Editing a minibinder against a grass glutathione S-transferase

A tryptophan sat in the middle of the binding site on the target, a glutathione S-transferase from Panicoideae, offering its broad ring among largely nonpolar helices edged with charged residues. All structures and changes in binding described here were computed, and none was measured.

Target sequence: MARFWAAYIDDKLLSSFLTTSTGKTDEERAEGRRQSSAAAEVLEEALKEYSKGRLFFGGDSVGYVDIVLGGFIPWLRLIDRSTGSKQFDAGMTPLLAAWLEHFGSLDAAKAVMPDLERLVAESDRVL

Starting binder, 84 residues: MKEFFKELFEKIKKEVEKGNLEQAFKLQALIGDPLAFFRIISLIKKGKYKEAYDVYVEAYEKYGVNVDKEELKKEFEKIKKELE

That tryptophan, the target's W75, met the binder's F5, I31, P34, F37 and F38. Each variant carried one edit to the running best, which began as the starting binder.

With A24→E engineered into the binder's second helix, the target was predicted to find it a looser partner. Alanine had only grazed the target's I67, whereas glutamate formed a salt bridge with the target's R3 and a hydrogen bond to Y64. However, the pose shifted, and the binder's F5 and F9 lost contacts, which may have outweighed the gains.

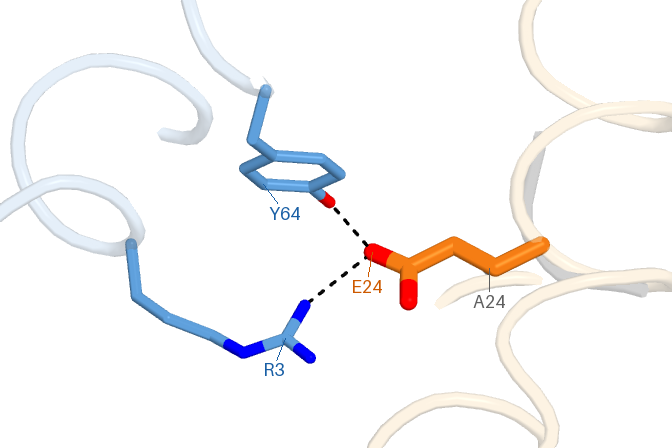
A24→E near the target's R3 and Y64, with the old binder laid onto the new pose, the old side chain gray, the new one orange and target residues blue. In every panel, a dashed line is a polar contact in that particular model; the text follows the consensus of the predictions, so the two can differ.

The V16→A variant was modelled to associate far less readily than the running best. Valine, in the first helix, had rested against the target's Y64, while alanine made no lasting contact. The binder's F9 also lost its backbone hydrogen bond to Y64, suggesting that valine's bulk helped seat this helix.

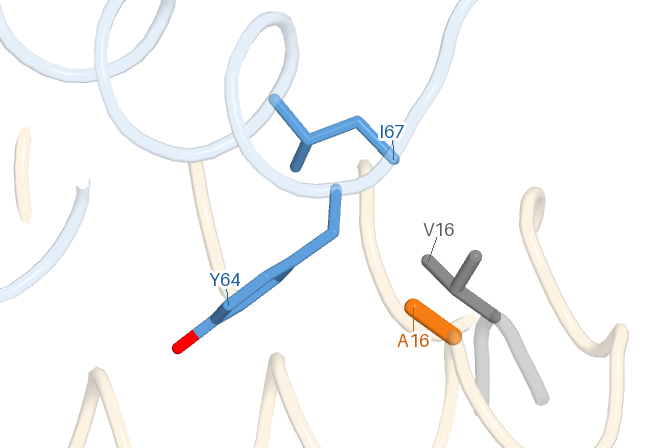
V16→A beside the target's Y64 and I67.

As for I31→Y, in the second helix, predicted binding stayed about level. Tyrosine kept isoleucine's packing on the target's G71 and F72 and added hydrogen bonding to the backbone of I67 and V68. Next door, the binder's G32 lost its backbone bond to G71, so one polar contact may simply have replaced another.

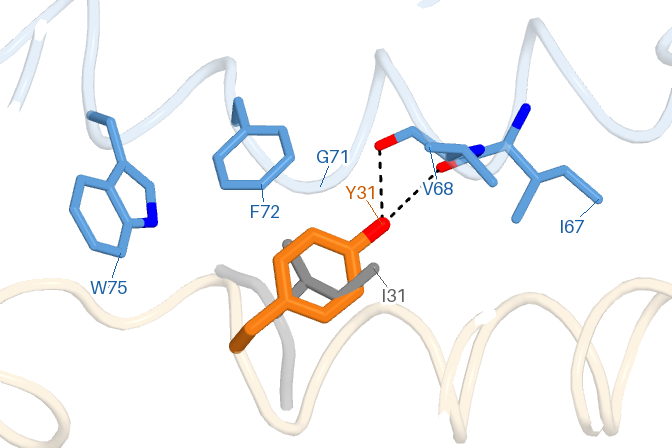
I31→Y with the target's I67, V68, G71, F72 and W75.

Where F25→K was made, computed affinity fell sharply, and no reliable pose emerged. From the second helix, phenylalanine had filled a nonpolar patch formed by the target's V62, I67, F103, A108 and A109. A flexible, charged lysine was probably a poor substitute for that ring.

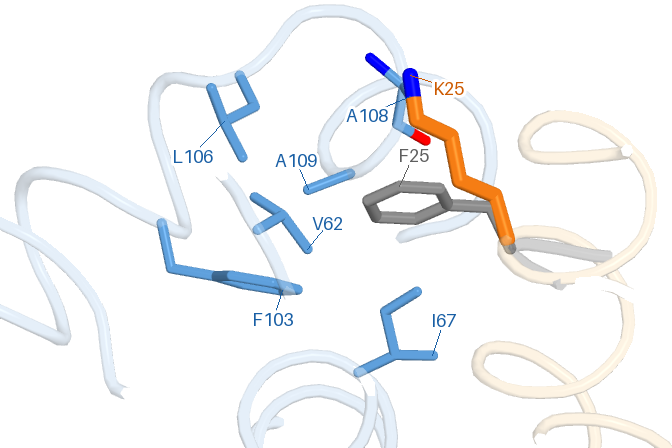
F25→K, laid onto the earlier design's pose, among the target's V62, I67, F103, L106, A108 and A109.

Following L35→Q, the target was expected to be bound about as well as by the running best. Leucine, in the third helix, had touched the target's L119, E122, S123 and V126, while polar glutamine touched only E122. Leucine's wider contacts apparently contributed little.

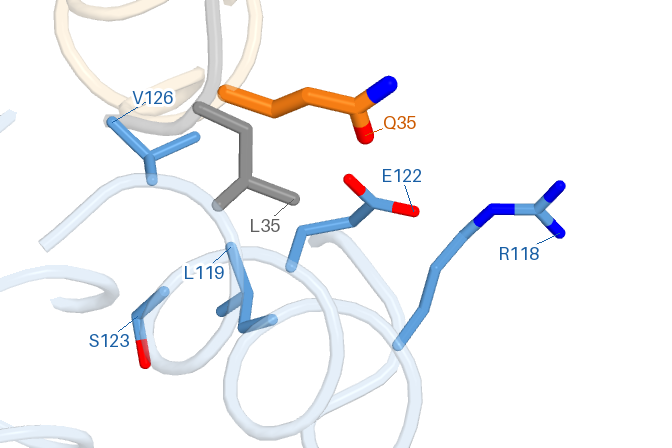
L35→Q facing the target's R118, L119, E122, S123 and V126.

With K62→R in the fourth helix, the binder was predicted to be an essentially unchanged partner. Lysine had made no regular target contact. Arginine came near the target's R118, a like charge, but the binder's D33 gained a salt bridge to R118, perhaps offsetting any repulsion.

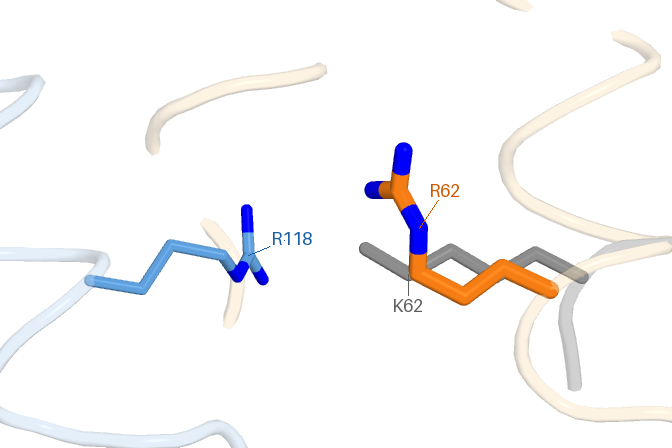
K62→R near the target's R118.

The L35→Y variant associated, in the prediction, about as readily as the running best. Tyrosine kept leucine's contacts with the target's E122 and V126 but gave up L119 and S123. The position seemed to tolerate a large ring without profiting from it.

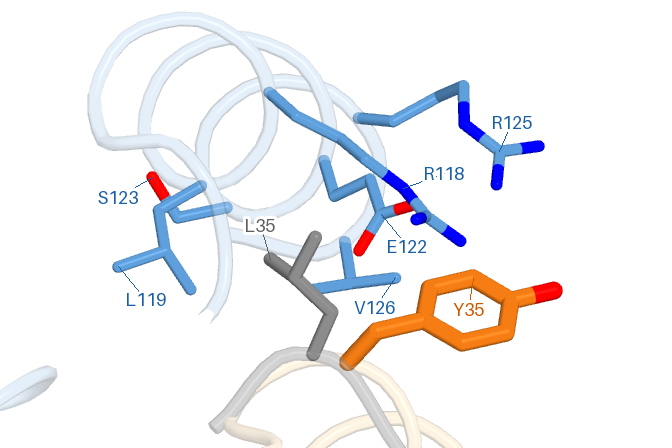
L35→Y with the target's R118, L119, E122, S123, R125 and V126.

For K13→E, in the first helix, computed binding stayed roughly put. Lysine had placed a positive charge near the target's R3. Glutamate turned this into a salt bridge and still leaned on the target's Y64. Water competes for exposed charges, which may explain why the better pairing earned so little.

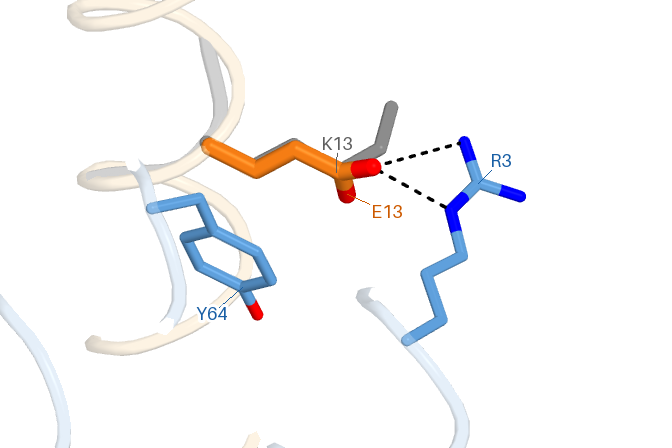
K13→E beside the target's R3 and Y64.

Where F25→V was made, predicted affinity dropped steeply, again without a trustworthy pose. Valine was nonpolar but presumably too short to span the target's patch from I67 to F103 and A109. Together with the lysine variant, this suggested that the patch needed both bulk and nonpolar character.

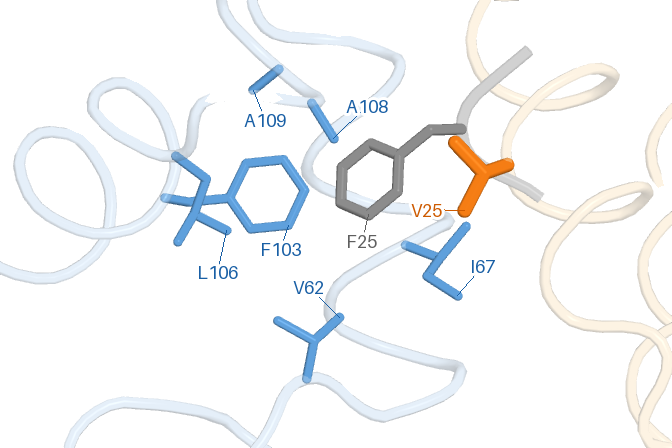
F25→V, laid onto the earlier design's pose, among the target's V62, I67, F103, L106, A108 and A109.

Following L35→V, the target was predicted to be bound better, and this variant became the running best. Valine retained leucine's contacts with the target's L119, E122, S123 and V126, while the binder's F38 newly reached T22 and its Y63 reached P114. Unlike glutamine or tyrosine, the compact side chain may have let the surrounding surfaces settle closer.

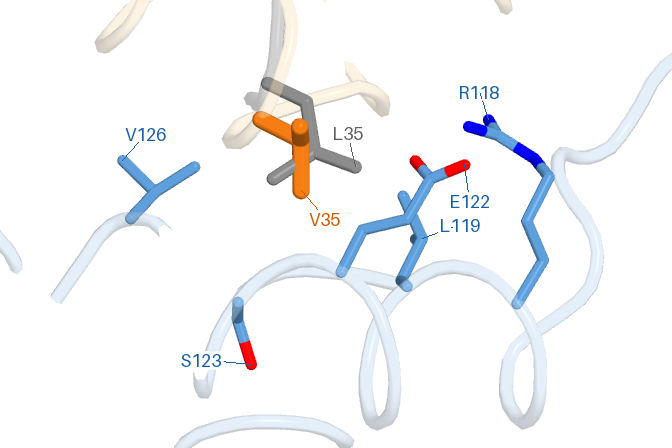
L35→V against the target's R118, L119, E122, S123 and V126.

With V35→K engineered in, the binder was a looser partner by prediction. Lysine formed a salt bridge with the target's E122, but approached the positive R125 and lost valine's packing on L119, S123 and V126. The binder's Y63 also left P114. The ion pair apparently could not repay the lost fit.

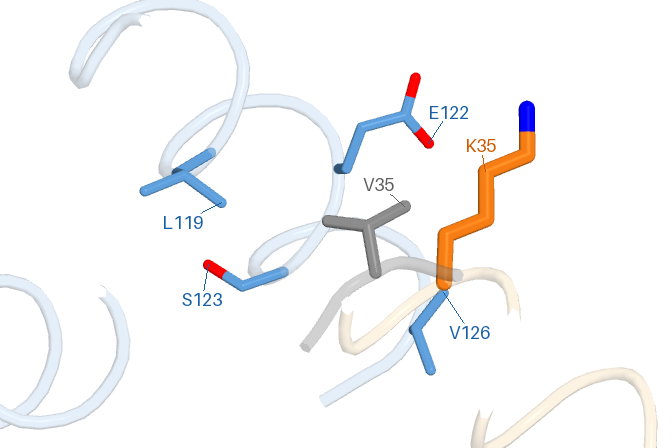
V35→K with the target's L119, E122, S123 and V126.

The I12→M variant was computed to associate far less readily than the running best. Methionine, in the first helix, kept isoleucine's contacts with the target's Y64 and I67 and added V68, though the binder's Y63 lost P114. These contacts did not explain so large a decline, but isoleucine's stiffer, branched shape may have mattered.

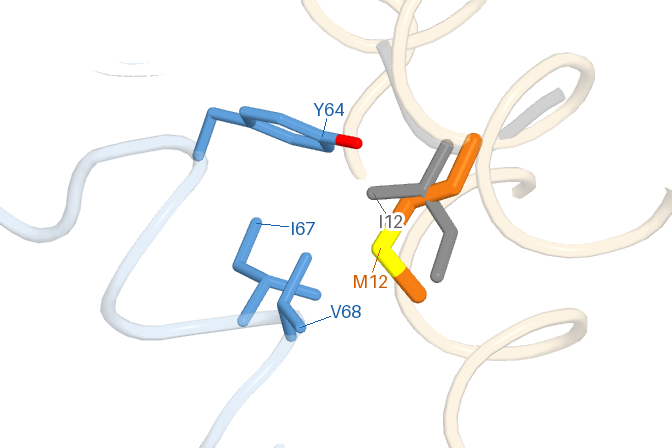
I12→M beside the target's Y64, I67 and V68.

In the case of K62→Y, predicted binding hardly moved. In the running best, lysine now lay near the target's R118, and tyrosine removed that like charge while only brushing the arginine. With lysine, arginine and tyrosine faring alike, this position appeared peripheral.

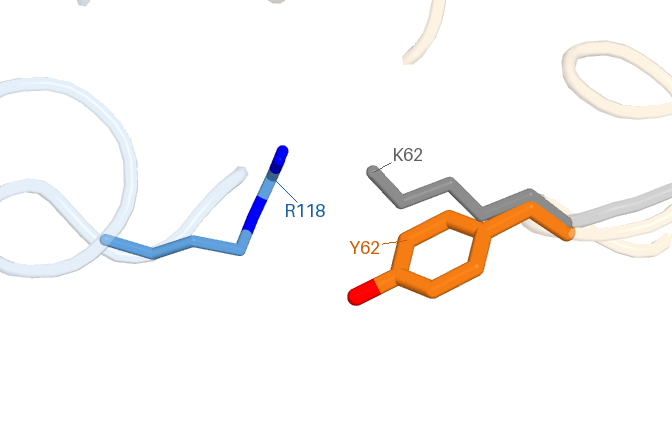
K62→Y near the target's R118.

Where K2→H was made, modelled affinity climbed, and the edit was carried forward alongside V35. Lysine, in the binder's opening loop, had formed a salt bridge with the target's D11. Histidine instead hydrogen-bonded to D10 and packed against D10 and L14, while the binder's M1 moved from L18 to A7, D10 and D11. A ring capable of both packing and hydrogen bonding plausibly suited this mixed acidic and nonpolar surface.

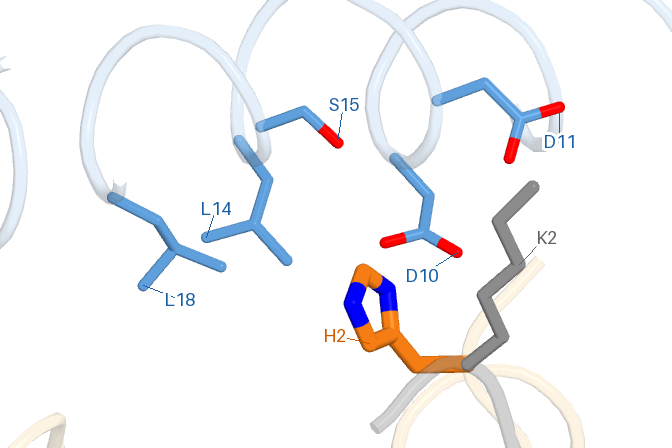
K2→H with the target's D10, D11, L14, S15 and L18.

Following G32→A, the target was expected to be bound worse than by the running best. This second-helix position kept its backbone hydrogen bond with the target's G71, and the added methyl pressed on G71 and P74. Elsewhere, binder contacts with the target's W75, P114 and R118 were lost, as though even a methyl wedged the surfaces apart.

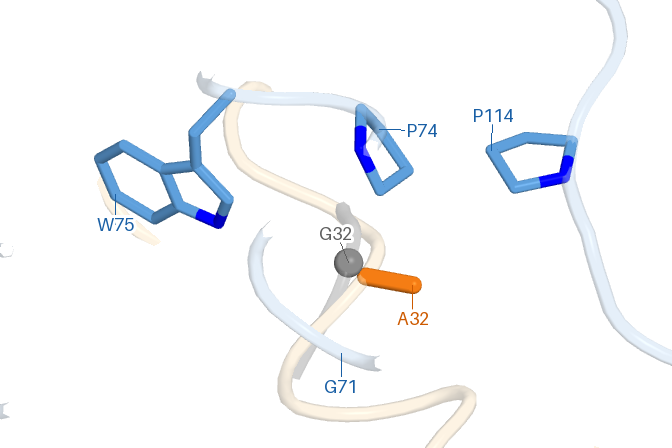
G32→A near the target's G71, P74, W75 and P114.

With F9→W in the first helix, the binder was predicted to be a much looser partner. Tryptophan touched the same target residues as phenylalanine, A6, D10, V68 and F72, and kept the backbone bond to Y64. Distant contacts with the target's P114, R118 and S123 disappeared, so the larger ring may have strained the overall fit.

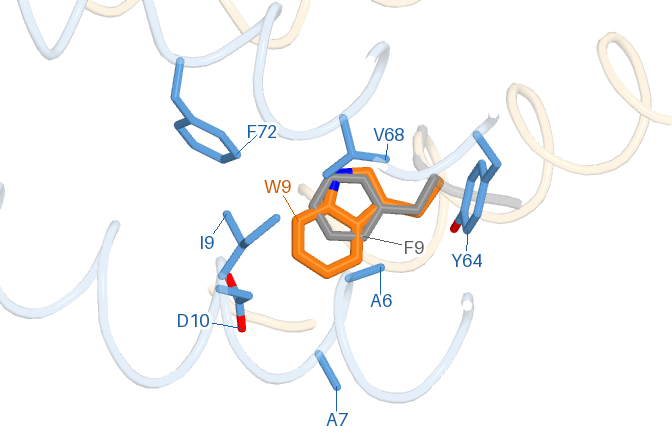
F9→W among the target's A6, A7, I9, D10, Y64, V68 and F72.

The F37→W variant was modelled to associate more readily, and it became the running best. Both rings packed from the third helix onto the target's W75, and the broader indole may have covered it better. The binder's M1 also shifted to the target's L14 and L18, and its H2 hydrogen-bonded to D11, so the gain may not have been purely local.

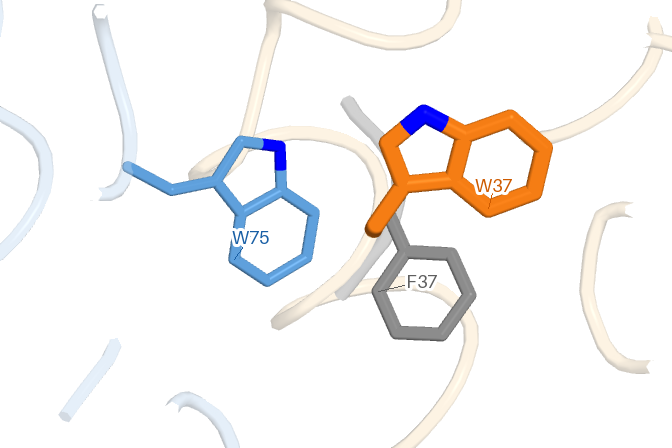
F37→W against the target's W75.

The best design overall carried K2→H/L35→V/F37→W. It had a confidently modelled interface and was predicted to bind far better than the starting binder.

Final binder: MHEFFKELFEKIKKEVEKGNLEQAFKLQALIGDPVAWFRIISLIKKGKYKEAYDVYVEAYEKYGVNVDKEELKKEFEKIKKELE

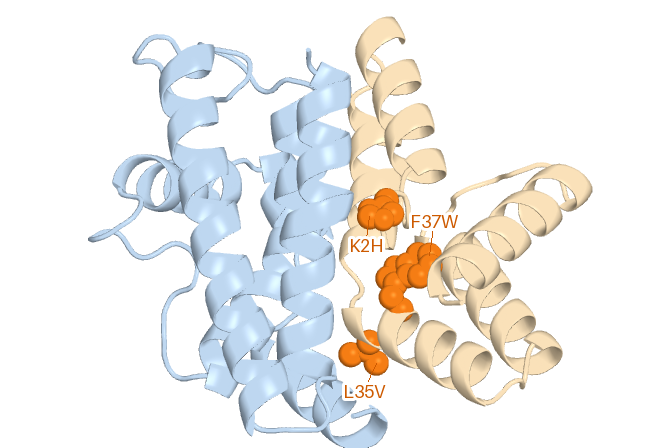
The whole final complex, with the target pale blue, the binder pale orange and side chains that differ from the start as orange spheres.

For this target, the predictions favored a closely fitted nonpolar core. Binder position 25 needed phenylalanine's bulk against the target's I67, F103, A108 and A109. Along the first helix, the binder's F9, I12 and V16 were best retained against the surface around the target's Y64, I67 and V68, and glycine was preferred at binder position 32, opposite the target's G71. The predicted gains came from tryptophan at binder position 37 on the target's W75, compact valine at 35 near the target's E122 and S123, and histidine at 2 beside the target's D10 and D11.

The predictions argued against shrinking binder positions 16 or 25, enlarging 9 or 32, putting methionine at 12, and placing charges at 24, 25 or 35. Positions 13, 31 and 62 tolerated the edits tried. Salt bridges made by an edited side chain brought no predicted gain, so fit appeared to matter more here than added charge pairing.